# Designing a nanobody against a Parcubacteria recombinase domain-containing protein

A glutamate stands where a proline-rich loop runs into a helix, its acidic side chain surrounded by largely nonpolar neighbours. This patch is the site addressed here, on a recombinase domain-containing protein from the Parcubacteria group.

Target sequence, possibly one domain of the protein: MYKKPKNDDKYQWTNHVVGKMLYYRISESLVKRVVRFPKRTETGVAPDTIACMQSTGSKNRPSEVWTMYQSIGEKKKKIISAWRYPGVSKVGEPIPIPEEILNELTEL

Starting nanobody (VHH): EVQLVESGGGLVQPGGSLRLSCAASGVTFYTIKMGWFRQAPGKGREFVATHNSVYPNYRTNYADSVKGRFTISRDNAGNSVYLQMNSLRAEDTAVYYCLFEVLFYVGKFKREKYWGQGTQVTVSS

All structures and binding effects described here are computed predictions, and none is measured. Numbering is sequential along each chain and follows no antibody scheme. Every mutation is in the binder, and each mutant is compared with its parent, the best design so far.

## 1. Y55F

Problem: What happens when Y55 in CDR2 loses its hydroxyl?

Solution: Y55F underperforms in silico. The tyrosine rests against target Y85, P86, P96 and P98 and shares a backbone-to-backbone hydrogen bond with target E99. Phenylalanine keeps only the Y85 contact. Since the backbone chemistry is unchanged, the lost bond suggests that the loop sits differently. Y55 stays.

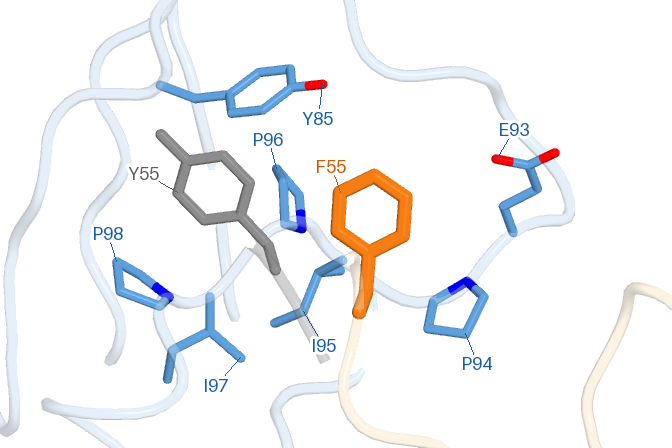
Y55F beside target Y85, P96 and P98, with the old side chain gray, the new one orange and the target's residues blue. Dashes in these pictures mark polar contacts in a single prediction; only those that persist from model to model count as bonds in the text.

## 2. F109N

Problem: How does asparagine fare in place of F109 in CDR3?

Solution: F109N is a much poorer predicted binder. The ring spans target V45, A46, I80, L105 and T106. Asparagine touches T106 and hydrogen-bonds to the L105 backbone, while binder L103 loses target V45. One polar bond apparently cannot replace so much nonpolar contact, and F109 remains.

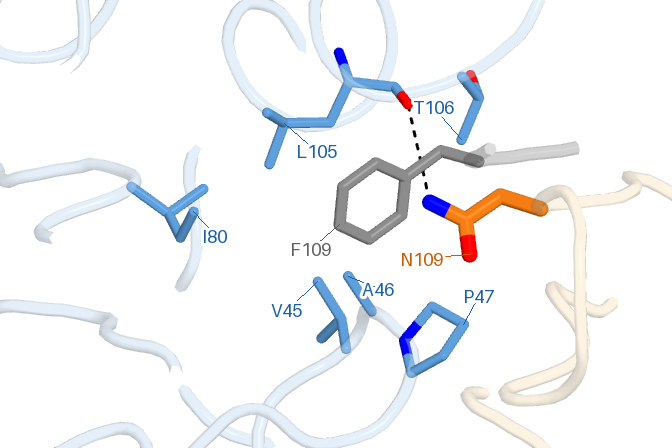
F109N with target V45, A46, I80, L105 and T106.

## 3. Y30P

Problem: What does proline do at position 30 in CDR1?

Solution: Y30P is predicted to be strongly deleterious. Tyrosine lies against target V45, P94, I95, I97 and L102 and hydrogen-bonds to the I95 backbone. Proline reaches only V45, and the nanobody shifts. It picks up contacts at target P47 and T49 but gives up CDR2 contacts with P86, P98 and E99. Proline's short reach and rigid backbone may both contribute. The parent stands.

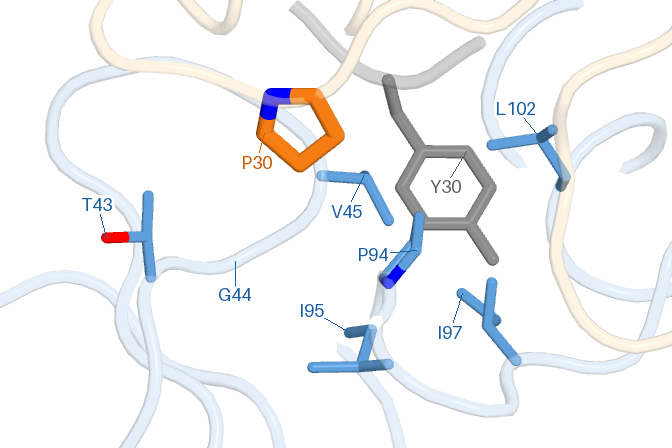
Y30P with target V45, P94, I95, I97 and L102.

## 4. N52H

Problem: How does histidine compare with N52 in CDR2?

Solution: N52H outperforms the parent in silico. Both residues hydrogen-bond to target E99, but binder N57 now does too, while binder Y55 loses target P96. Histidine can donate a hydrogen bond to a carboxylate, and its bulk may position the loop for the second bond. N52H becomes the parent.

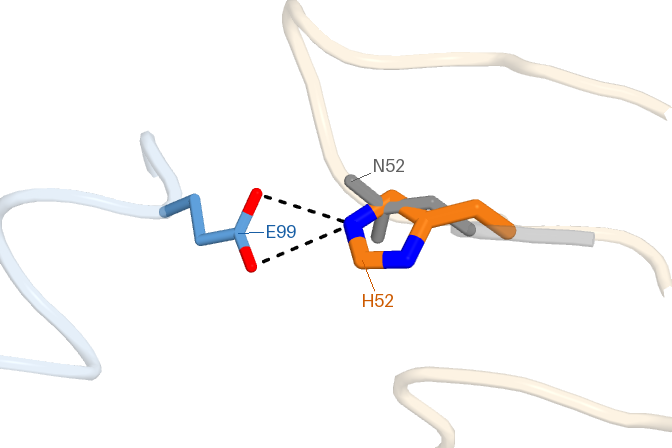
N52H with target E99.

## 5. N57G

Problem: What follows from replacing N57 in CDR2 with glycine?

Solution: The mutant underperforms by a wide margin in silico. Asparagine's hydrogen bond to target E99 disappears, and glycine makes no lasting contact, although binder L103 gains target L102. The missing bond, a more flexible loop or both could explain the drop. N57 is retained.

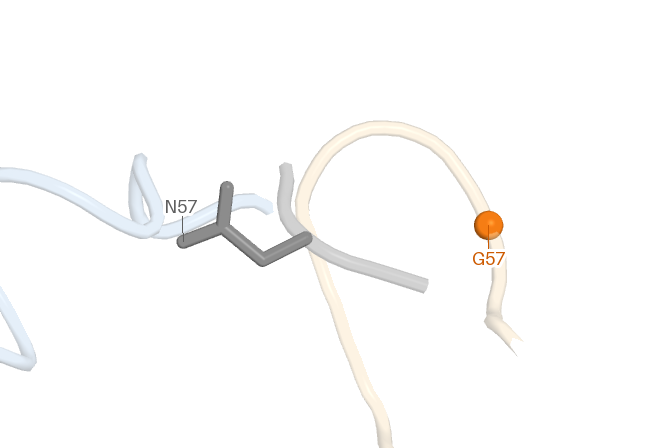
N57G, with the old binder laid onto the new pose and no target residue near enough to draw.

## 6. R111D

Problem: What is the effect of reversing the charge of R111 in CDR3?

Solution: R111D is predicted to be highly deleterious. In the parent, arginine forms a salt bridge with target E99 and a hydrogen bond to target N103. The mutant has no reliable predicted pose, so its contacts cannot be read. Aspartate is shorter and would plausibly repel E99. R111 stays.

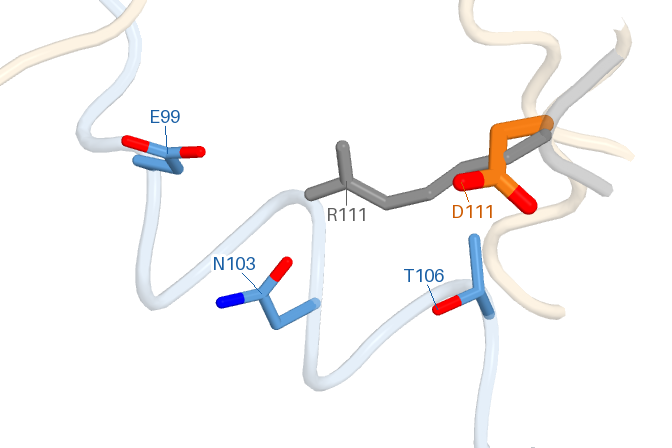
R111D laid onto the parent's pose, with target E99, N103 and T106.

## 7. Y30D

Problem: How does an acidic residue fare at CDR1 position 30?

Solution: Y30D is a far poorer predicted binder. Tyrosine covers target V45, P94, I97 and L102 and bonds to the I95 backbone, whereas the aspartate mutant cannot be placed with confidence. Like proline, aspartate probably cannot span this patch, and burying a charge there would be costly. Y30 is kept.

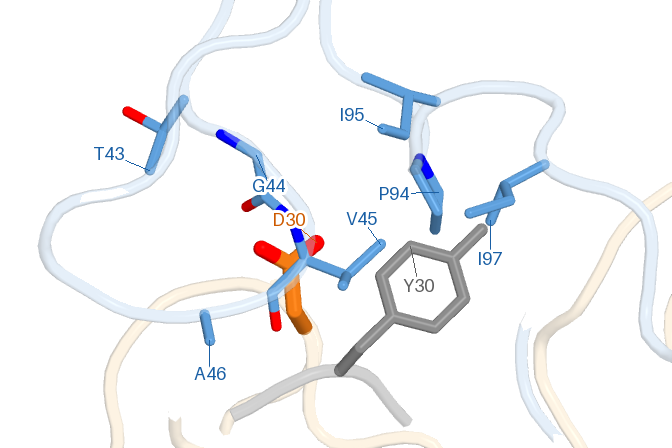
Y30D with target V45, P94, I95 and I97.

## 8. F109I

Problem: What changes when F109 in CDR3 becomes isoleucine?

Solution: F109I underperforms badly in silico. Isoleucine keeps the ring's contacts with target V45, L105 and T106 but misses A46. Binder L103 trades target V45 for L102, and binder N57 loses its bond to target E99. Taken with F109N, this suggests that the ring's size and flat shape matter beyond being nonpolar. The parent is unchanged.

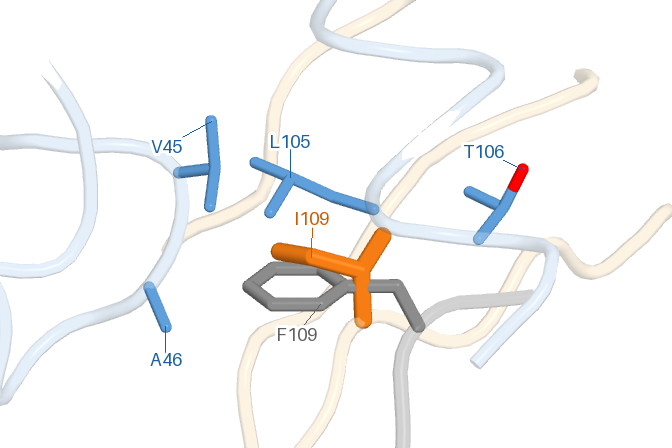
F109I with target V45, A46, L105 and T106.

## 9. Y55G

Problem: What happens if CDR2 position 55 has no side chain?

Solution: The predicted effect of Y55G is severely deleterious. Tyrosine contacts target Y85, P86 and P98 and makes a backbone bond with E99. With glycine, no dependable pose emerges. Aromatic rings stack well on prolines, so losing the ring probably removes an anchor, in addition to loosening the loop. Y55 remains.

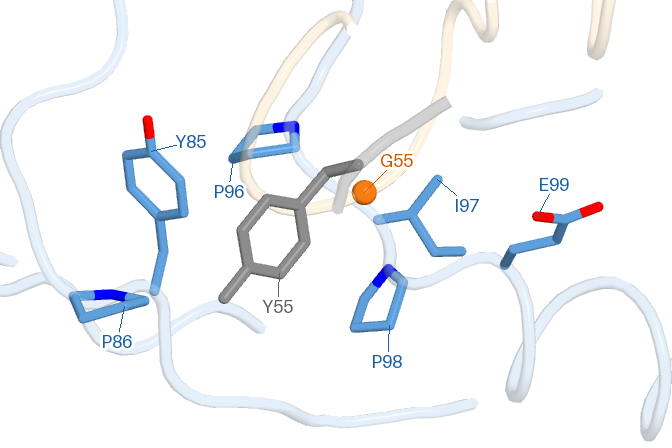
Y55G with target Y85, P86, P98 and E99.

## 10. Y30F

Problem: What does removing the hydroxyl from Y30 in CDR1 do?

Solution: Y30F is predicted to be about neutral. The hydrogen bond to the target I95 backbone goes, but phenylalanine fits against I95 and still covers V45, P94, I97 and L102. Binder Y55 also regains target P96. Set beside proline and aspartate, this points to the ring as the important feature. The parent keeps its tyrosine.

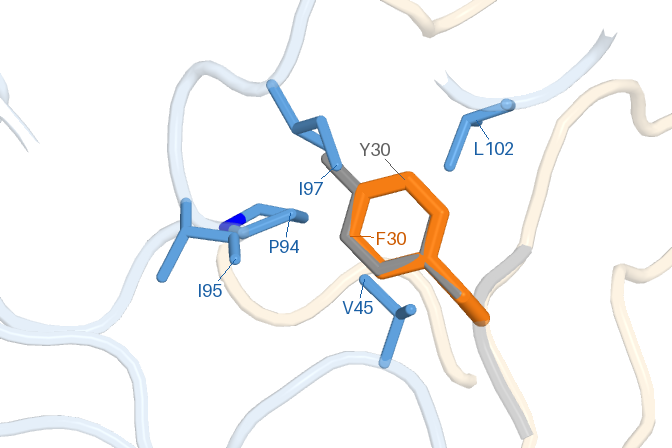
Y30F with target V45, P94, I95, I97 and L102.

## 11. L103F

Problem: How does phenylalanine compare with L103 in CDR3?

Solution: L103F is a better predicted binder. Leucine touches target V45 and T106, and phenylalanine adds target L102 and L105. Elsewhere, binder Y55 gains target P96 and binder V54 loses target L102. The ring seems to fill the nonpolar space between the target's V45 loop and its helix more completely. This mutant is the new parent.

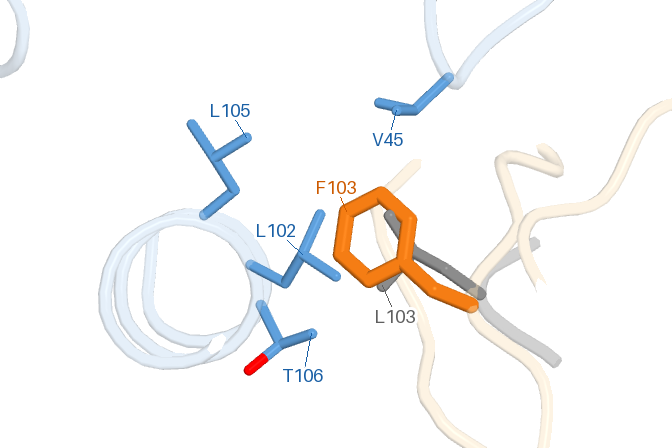
L103F with target V45, L102, L105 and T106.

## 12. Y58R

Problem: What does a positive charge do in place of Y58 in CDR2?

Solution: Y58R performs much like the parent in silico. Tyrosine has no consistent target contact, and arginine only grazes target Y85. Binder Y105 gains target P47, while binder Y55 and N57 lose target P96 and E99, respectively. That N57 bond can evidently go without a clear penalty, so it may not fully explain N57G. Y58R is not carried forward.

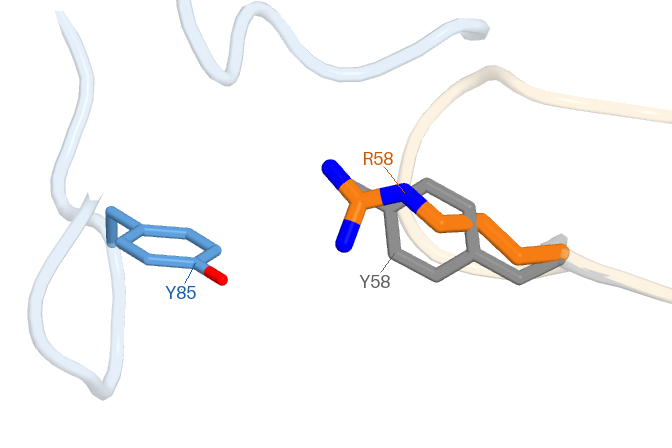
Y58R with target Y85.

## 13. K110N

Problem: How does the design respond when K110 in CDR3 becomes asparagine?

Solution: The predicted effect is essentially neutral. Lysine and asparagine each just brush target T106, with no contact changes elsewhere. The charge appears to matter little at this edge of the interface. The parent keeps K110.

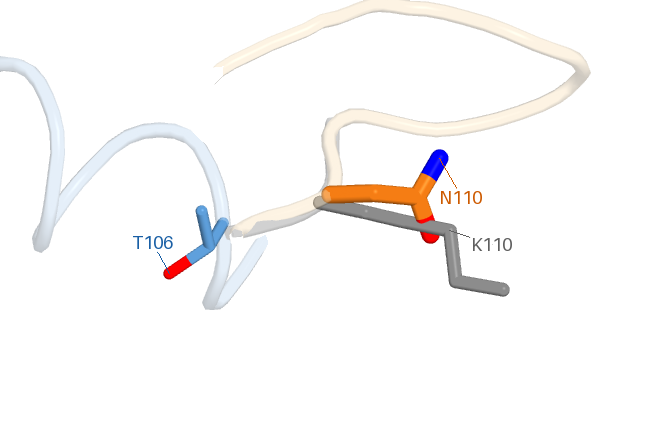
K110N with target T106.

## 14. Y30G

Problem: What is the result of glycine at CDR1 position 30?

Solution: Y30G falls far below the parent in silico. Tyrosine's contacts with target V45, P94, I95, I97 and L102 vanish, along with its hydrogen bond. Neighbouring binder F29 picks up V45, apparently a poor substitute. Of the residues tried here, only the aromatics hold up, and Y30 stays.

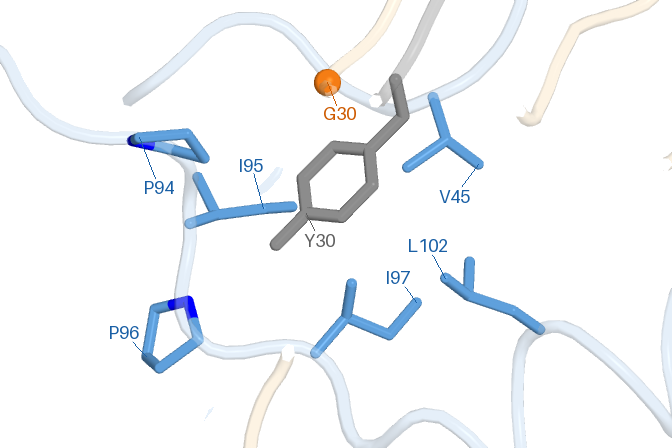
Y30G with target V45, P94, I95, I97 and L102.

## 15. F103W

Problem: How does tryptophan fare in place of F103 in CDR3?

Solution: F103W is a poorer predicted binder. Tryptophan keeps target V45, L102 and L105, swaps packing on T106 for a hydrogen bond, and also bonds to the L102 backbone. Binder Y105 gains target P47, and binder Y55 loses target P96. These contacts do not readily explain the decline, though the larger ring may fit less comfortably. F103 is retained.

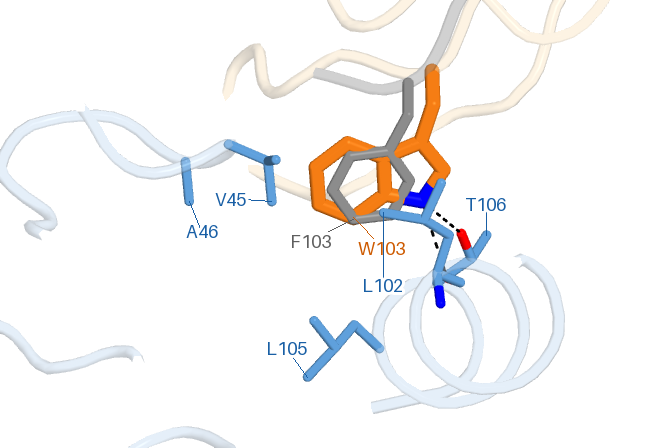
F103W with target V45, L102, L105 and T106.

## 16. Y105W

Problem: What does tryptophan change when it replaces Y105 in CDR3?

Solution: Y105W is predicted to be roughly neutral. Tyrosine touches target A46, and tryptophan extends to P47 as well, while binder Y55 loses target P96. The gain and loss may cancel, or both may be minor. The parent stays as it is.

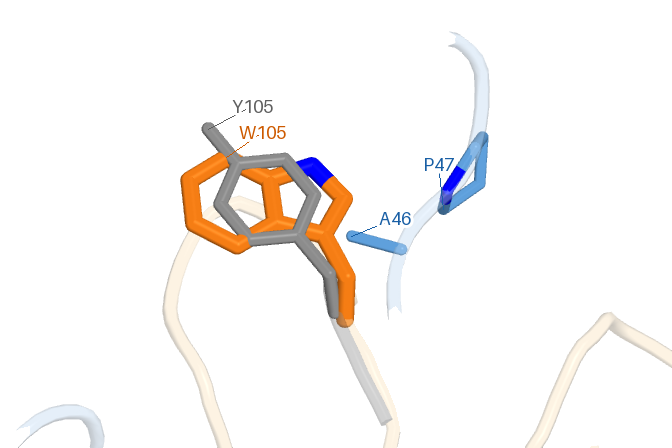
Y105W with target A46 and P47.

## The resulting design

The best design carries N52H and L103F. It far outperforms the starting nanobody in silico, and its interface is predicted with confidence.

Final sequence: EVQLVESGGGLVQPGGSLRLSCAASGVTFYTIKMGWFRQAPGKGREFVATHHSVYPNYRTNYADSVKGRFTISRDNAGNSVYLQMNSLRAEDTAVYYCLFEVFFYVGKFKREKYWGQGTQVTVSS

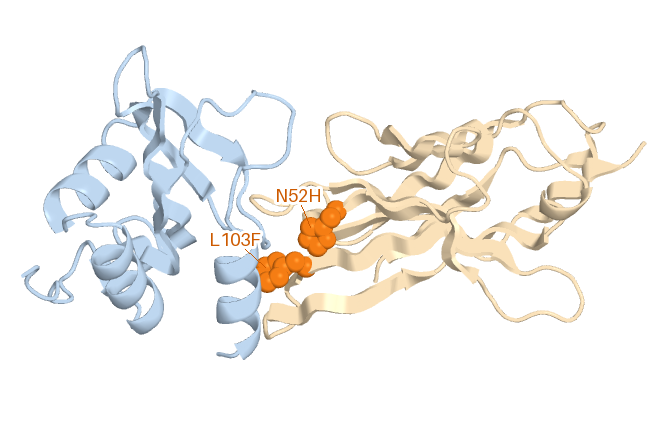
The whole final complex, with the target pale blue, the binder pale orange and the side chains changed from the start as orange spheres.

## What this target wants

The predictions favor aromatic rings on the target's nonpolar patches. Binder position 30 needs tyrosine or phenylalanine against target V45, P94, I95, I97 and L102. Position 55 does best with tyrosine beside target Y85 and the nearby prolines. Phenylalanine is preferred at binder positions 103 and 109, both against the target helix, with 103 also reaching target V45.

Around target E99, the models favor hydrogen-bond donors and a positive charge, supplied by binder H52, N57 and R111 and the backbone of Y55. Binder positions 58, 105 and 110 each tolerate the one substitution tried.

The predictions argue against small or charged residues in place of the ring at binder position 30, glycine at 55 or 57, an acid at 111, and asparagine or isoleucine at 109. Even phenylalanine at 55 and tryptophan at 103 lose ground, so a similar ring or an extra hydrogen bond does not ensure better predicted binding.